# Fitting a minibinder to the surface of VanB

The surface covered by this binder combines a helical stretch, bearing charged, aromatic and methionine side chains, with a neighbouring patch of loops. It belongs to vanillate O-demethylase oxidoreductase VanB from Methylobacillus sp. MM3, and the sequence shown may be one domain of that protein.

Target: MTSETDQIERSIVINAPRDRVWQAISDAEEFGTWFGANLKGLTFAPGQRTRGIIDTAMCGHDDCYFDVVIERIEPQNLLSFRWHPYAIDPAANYTQEQPTLVTFTLKDAPGNGTLLTVVESGFDNIPPARRLEAFRMNDRGWAYQLDNIANHVRA

Starting binder: SPPEEFIRSMRRKLSEFRRRFDAVDADSEEELDELIEYGFDMMDEVEELGREVSDMSEEEKEEKNALIGGFNRLLVRVQRLRAKARRRQ

Co-folded model of the target and the binder:
């Protein structure tokens, strides 16, 4: 049985065709552009670890990393990966924690638009000492990042 | 206008959060905890106020997004300070 805070779900309707929205999330360099990480030269592939430094303006003087293992890619329908949510402390070792699963899905929306949904699940497996803060930050973070994707696609 | 007032309110809240960040005792876990909750409370207020605002221009939407990013960045910085302070205890 999972708790009410095991899962984040956020969605946005983007006024753009599904193939354009898919390009924005499935191309690693574009993903990095809206997410705020350097993923230049990388390619998402199932089972592949993808790692890039997050913009230093966010983290002050210490590096933060976008650091995921890609799980599924279903062209124009679904992208999923696993990571350690809100892993912002450079002195911490998150590798002992169970990762959460992030899943993007796309559906058609009226007016040749796209409904983009992000779900992040598995927060119940995050250590209690940091679980609620990781959930709160990532919940807000996904709302923010969905807006970033919409802005990126429009540009 | 409601969008302009909302953006001005966001600017004021971010400015106050930054002022508190600049003044916080980086060695005090209690002050850092309080500042983190202040930041979450400000973000909750911004989200609630934003739900009642419509007809934002593209420039206003971009500024809103940038301001939300500013809140997020300060929260990360405070939480990192708290992690560092906890290690010194």
């Amino acid at each position: 049985m999972t708790s009410e805070t095991d899962q984040i779900e956020r969605s946005i309707v983007i006024n753009a065709p599904r193939d354009r929205v898919w390009q924005a999330i499935s191309d690693a360099e574009e993903f990095g552009t809206w997410f705020g990480a350097n993923l230049k030269g990388l390619t998402f592939a199932p089972g592949q670890r993808t790692r890039g430094i997050i913009d230093t303006a966010m983290c002050g003087h210490d590096d933060c990393y976008f650091d995921v293992v890609i799980e599924r890619i279903e062209p124009q329908n679904l992208l999923s990966f696993r990571w350690h949510p809100y892993a912002i402390d450079p002195a911490a070792n998150y590798t002992q924690e169970q990762p959460t699963l992030v899943t993007f899905t796309l559906k058609d929306a009226p007016g040749n638009g796209t409904l983009l949904t992000v779900v992040e699940s598995g927060f119940d497996n995050i250590p209690p000492a940091r679980r609620l803060e990781a959930f709160r930050m990532n919940d807000r973070g996904w709302a923010y990042q969905l807006d970033n994707i919409a802005n990126h696609v429009r540009a | 206008s409601p969008p302009e007032e909302f953006i001005r309110s966001m600017r004021r809240k971010l400015s106050e959060f930054r002022r508190r960040f600049d003044a916080v005792d980086a060695d005090s876990e209690e002050e850092l905890d309080e500042l983190i909750e202040y930041g979450f409370d400000m973000m909750d207020e911004v989200e609630e106020l934003g739900r009642e605002v419509s007809d934002m221009s593209e420039e206003e939407k971009e500024e809103k997004n940038a301001l939300i990013g500013g809140f997020n960045r300060l929260l990360v910085r405070v939480q990192r300070l708290r992690a560092k302070a906890r290690r010194r205890q």

The 89-residue binder meets the target with its second and third helices. All structures and binding outcomes here come from computation, and none has been measured. Each variant adds one mutation to the best design so far, initially the starting binder, and is compared with it.

## D44Q

What happens when Asp44, on the binder's second helix, becomes a longer, neutral glutamine? The variant ranks worse and is set aside. Aspartate forms a salt bridge with the target's Arg140, whereas glutamine hardly reaches it. Losing a firm polar contact with this arginine is the likely cost.

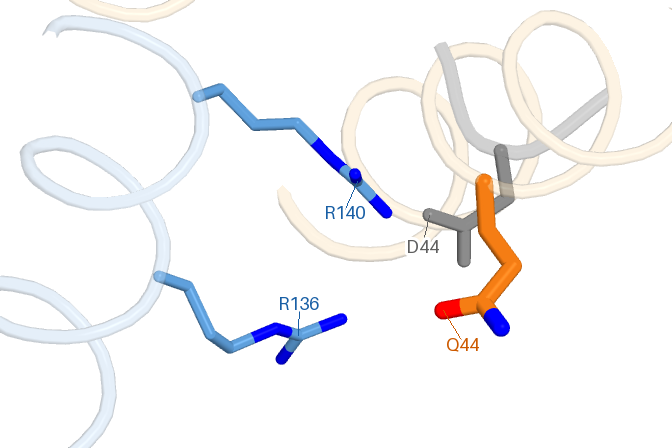
D44Q beside the target's Arg136 and Arg140, with the old side chain gray, the new one orange and target residues blue. Throughout, dashed lines are the polar contacts of just the one model drawn; the text counts only contacts that most of the models share.

## F40V

How does a small valine compare with the second helix's Phe40? It ranks about the same, so phenylalanine stays. The ring rests against the target's Arg136 and Met137. With valine that packing disappears and a backbone hydrogen bond to the target's Arg140 appears, perhaps making up the difference.

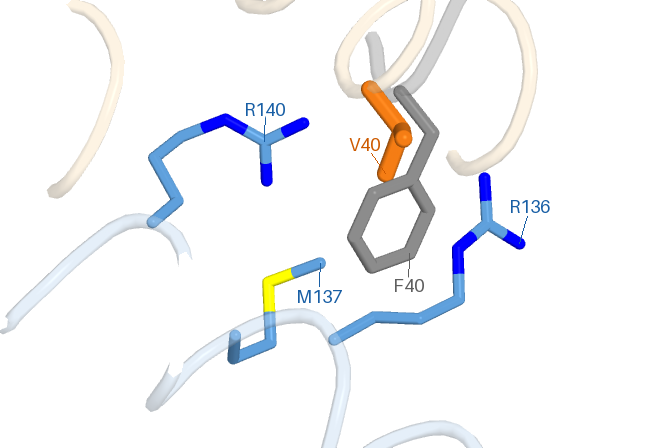
F40V with the target's Arg136, Met137 and Arg140.

## L75R

Can arginine stand in for Leu75 on the third helix? The variant is far inferior by the score and is dropped. Leucine lies against the target's Met137, a nonpolar pairing, while arginine brings a positive charge close to the target's Arg140. Binder Phe40 also loses contact with Met137, and binder Val76 and Gln79 lose contacts with the target's Tyr86. Repulsion and disturbed packing probably both contribute.

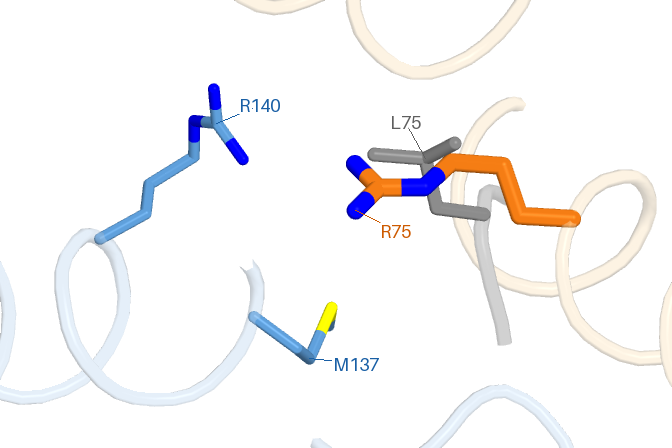
L75R with the target's Met137 and Arg140.

## I68V

What does trimming a carbon from the third helix's Ile68 do? The ranking is essentially unchanged, and isoleucine is retained. Both branched side chains sit against the target's Tyr144, suggesting that either supplies enough nonpolar surface for the ring.

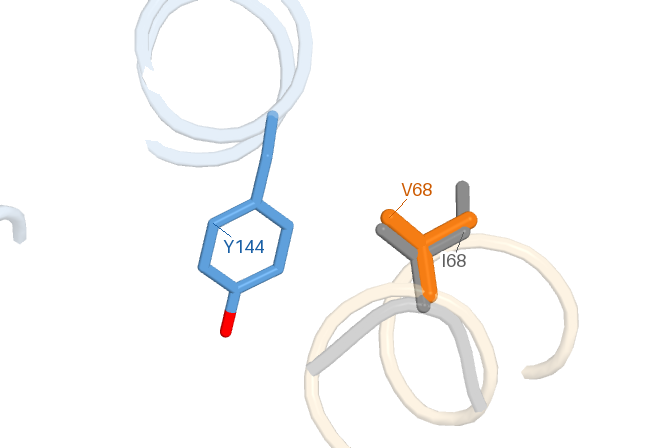
I68V with the target's Tyr144.

## R82Q

How does the binder fare with glutamine replacing Arg82 on the third helix? It is expected to be a much weaker binder, so arginine remains. Arginine makes a salt bridge with the target's Glu133, which the shorter, uncharged glutamine only grazes. Binder Gln79 now leans on Glu133, but that apparently cannot replace the charge pair.

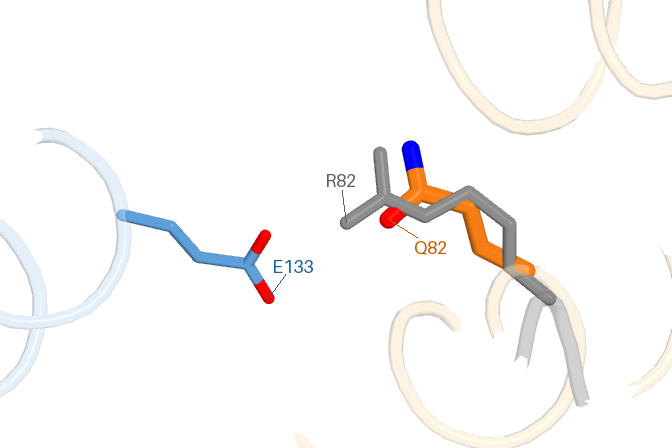
R82Q with the target's Glu133.

## R80A

What follows from cutting the third helix's Arg80 down to alanine? The variant ranks about level and is not adopted. Arginine hydrogen-bonds to the backbone of the target's Cys59, Asp62 and Ile88 and lies against Ile88 and Pro90. Alanine keeps no lasting contact. New packing by binder Val76 on the target's Cys59, and by binder Gln79 on its Met137, may compensate, or the arginine's contacts may be worth less than they appear.

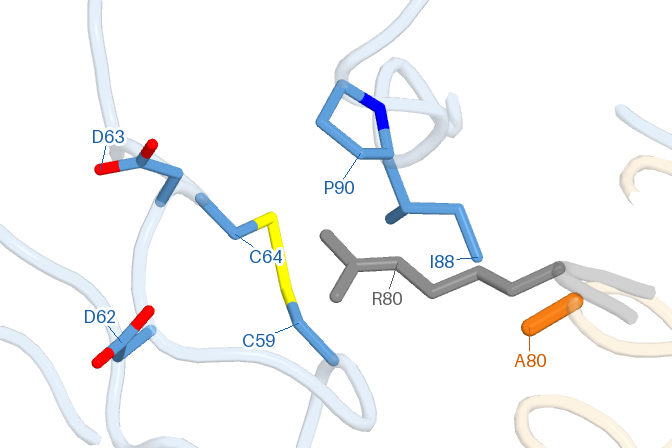
R80A with the target's Cys59, Asp62, Asp63, Cys64, Ile88 and Pro90.

## N65Q

What if Asn65, on the third helix, is lengthened to glutamine? This variant ranks better and becomes the best design so far. Asparagine simply rests on the target's Tyr144. Glutamine keeps that contact and adds hydrogen bonds to the backbone of Tyr144 and to the target's Asn148, so the extra carbon seems to bring the amide within reach of partners. Elsewhere, binder Phe40 gains contact with the target's Glu133, and binder Asp44 a salt bridge with its Arg136.

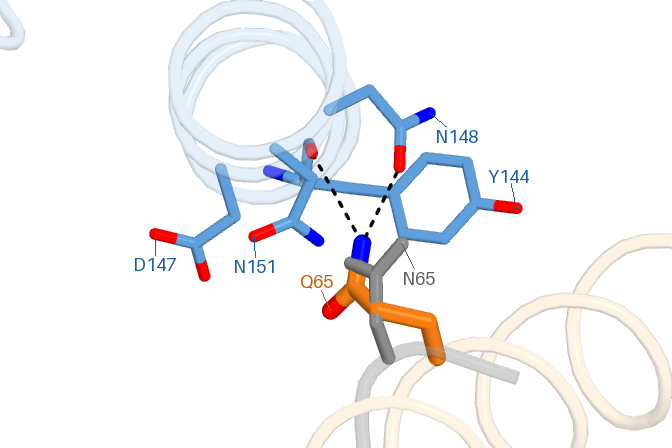
N65Q with the target's Tyr144, Asp147, Asn148 and Asn151.

## M43L

With Gln65 in place, how does leucine serve instead of the second helix's Met43? There is no clear change by the score, and methionine stays. Each lies against the target's Arg140, whose carbon chain can accommodate a nonpolar neighbour. The recently gained contacts of binder Phe40 and Asp44 vanish without an evident penalty.

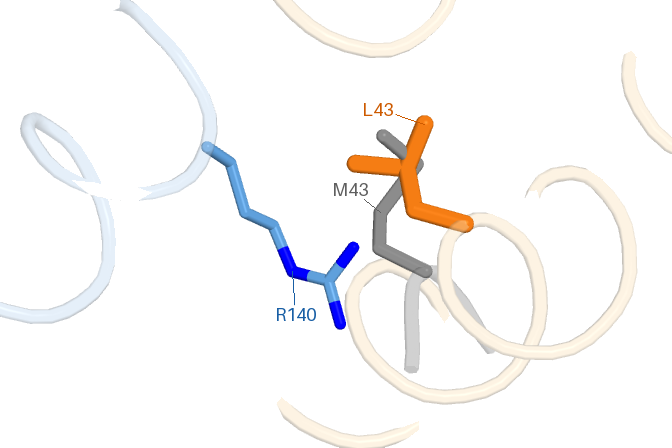
M43L with the target's Arg140.

## L49E

Does replacing the second helix's Leu49 with a charged glutamate matter? The variant ranks much the same and is not kept. Neither side chain has a persistent contact with the target, which probably explains why such a different chemistry has so little effect.

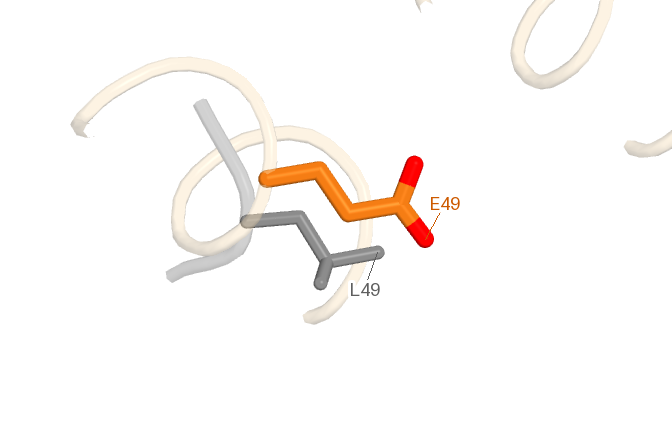
L49E, with no target residue near enough to be drawn.

## D41E

What comes of extending Asp41 on the second helix to glutamate? The ranking holds steady, so aspartate is left in place. The target's Arg136 is nearby, but neither acid engages the target consistently, and the added length yields no new interaction.

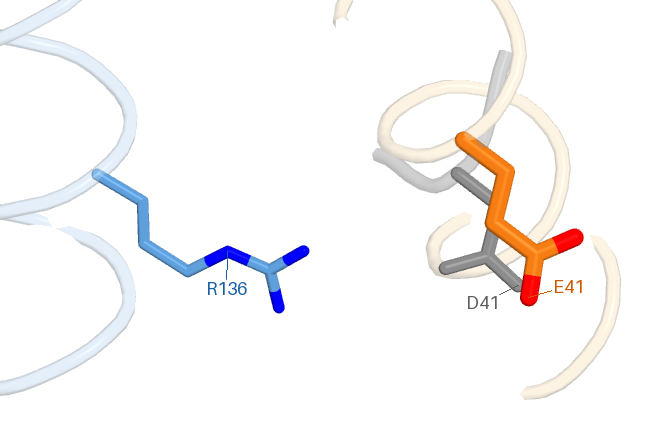
D41E with the target's Arg136.

## E58P

How is proline received in place of the third helix's Glu58? It ranks about equally and is not carried forward. Although Glu58 pairs with the target's Arg154 in the starting model, it has no stable contact in the best design so far, and neither does proline. Other shifts may offset one another: binder Lys61 approaches the like-charged Arg154, while binder Arg80 gains a salt bridge with the target's Asp63.

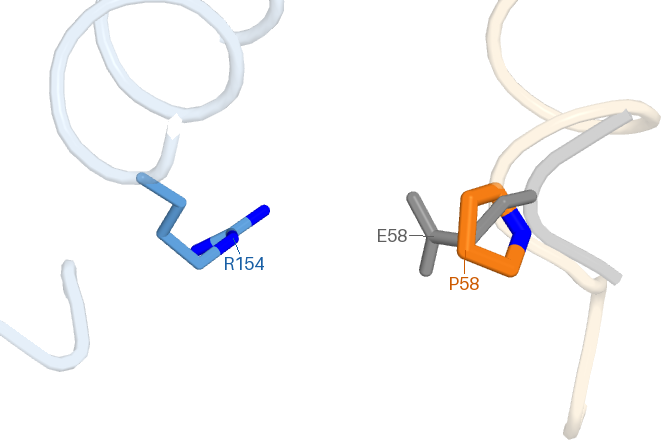
E58P with the target's Arg154.

## N72L

What is the effect of exchanging the third helix's polar Asn72 for leucine? The variant is superior by the score and becomes the best design so far, carrying both N65Q and N72L. Asparagine only brushes the target's Met58, Met137 and Tyr144, whereas leucine settles against Tyr144. A nonpolar side chain plausibly suits these largely hydrophobic surroundings better than an amide. Binder Gln79 also gains packing on Met137, though it loses a hydrogen bond to the target's Glu133.

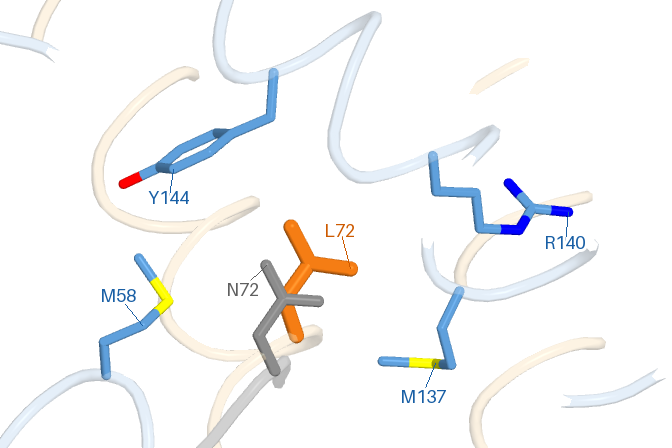
N72L with the target's Met58, Met137, Arg140 and Tyr144.

## D44N

What if the binder's Asp44 becomes asparagine, neutral but similar in size? The variant ranks about the same, and aspartate is retained. A hydrogen bond to the target's Arg140 replaces the salt bridge. Together with D44Q, this suggests that staying in touch with Arg140 matters more than the charge itself, although the two mutations are made in different backgrounds.

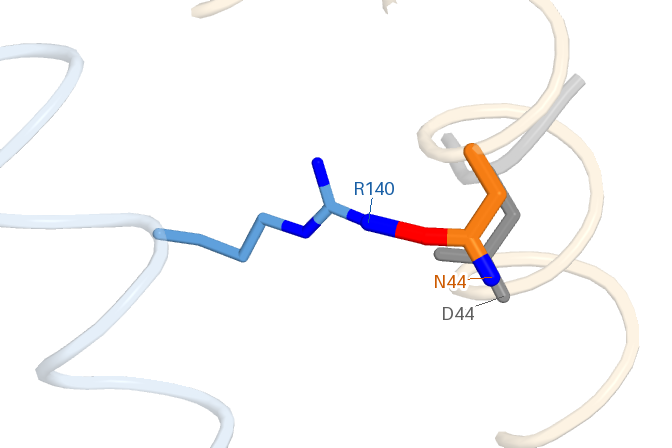
D44N with the target's Arg140.

## V76I

How does a larger isoleucine do in place of the third helix's Val76? Predicted binding is about unchanged, so valine stays. Both touch the target's Tyr86 and Ile88, and isoleucine trades contact with the target's Cys59 for Met58. The extra carbon appears to redistribute the packing without improving it.

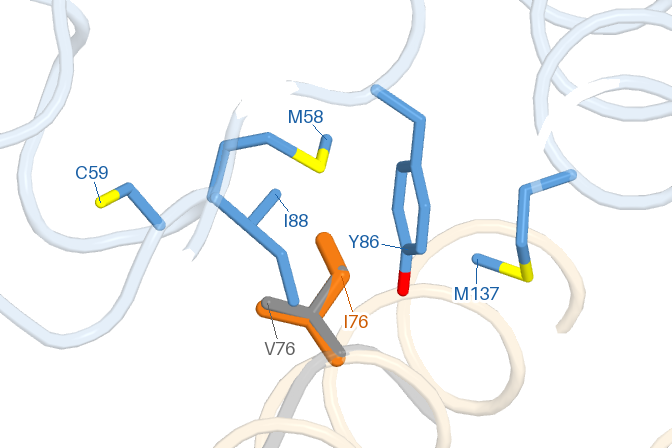
V76I with the target's Met58, Cys59, Tyr86, Ile88 and Met137.

## L81A

What happens when the third helix's Leu81 shrinks to alanine? The variant is comparable by the score and is not adopted. Neither residue holds a contact with the target, so the lost bulk probably contributes little to the interface.

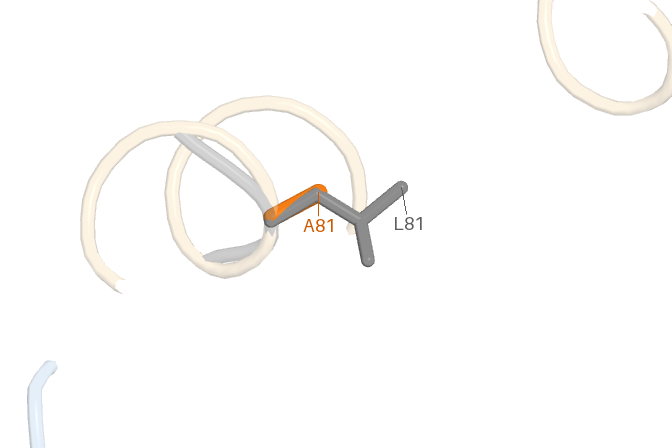
L81A, with no target residue close enough to appear.

## What the predictions favor against VanB

The best design overall carries N65Q and N72L. It ranks far better than the starting binder, and its interface is predicted with confidence.

Final binder: SPPEEFIRSMRRKLSEFRRRFDAVDADSEEELDELIEYGFDMMDEVEELGREVSDMSEEEKEEKQALIGGFLRLLVRVQRLRAKARRRQ

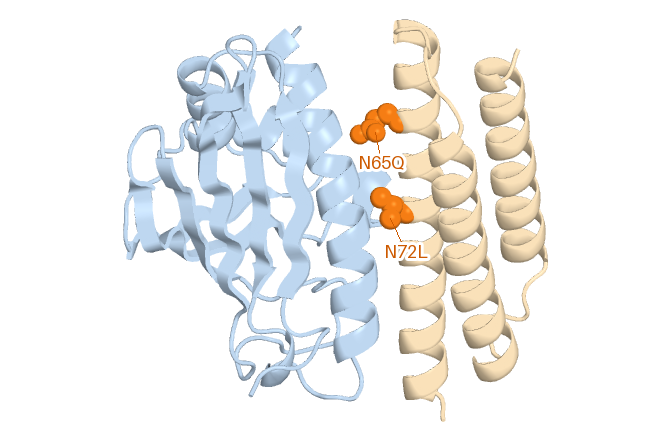
The whole final complex, with the target pale blue, the binder pale orange and side chains that differ from the start as orange spheres.

Around the target's Tyr144, the predictions favor nonpolar packing from leucine at binder position 72 and isoleucine or valine at 68. At 65 they favor glutamine, long enough to hydrogen-bond to the tyrosine's backbone and to the target's Asn148.

Further along the third helix, they favor hydrophobic Leu75 against the target's Met137 and positive Arg82 opposite its Glu133. Valine or isoleucine at binder position 76 suits the target's Tyr86 and Ile88. On the second helix, position 44 does best with a short aspartate or asparagine engaging the target's Arg140, and 43 accepts methionine or leucine.

Binder Phe40 and Arg80 each tolerate a smaller replacement despite their contacts, and the mutations tried at 41, 49, 58 and 81 make little difference. Binder Glu37, Glu47, Arg73, Gln79 and Arg87 also touch the target, but their importance is untested. The changes to avoid, according to the predictions, are a positive charge at 75 beside the target's Arg140, and glutamine at 82 or 44, where it gives up a salt bridge and scarcely reaches the former partner.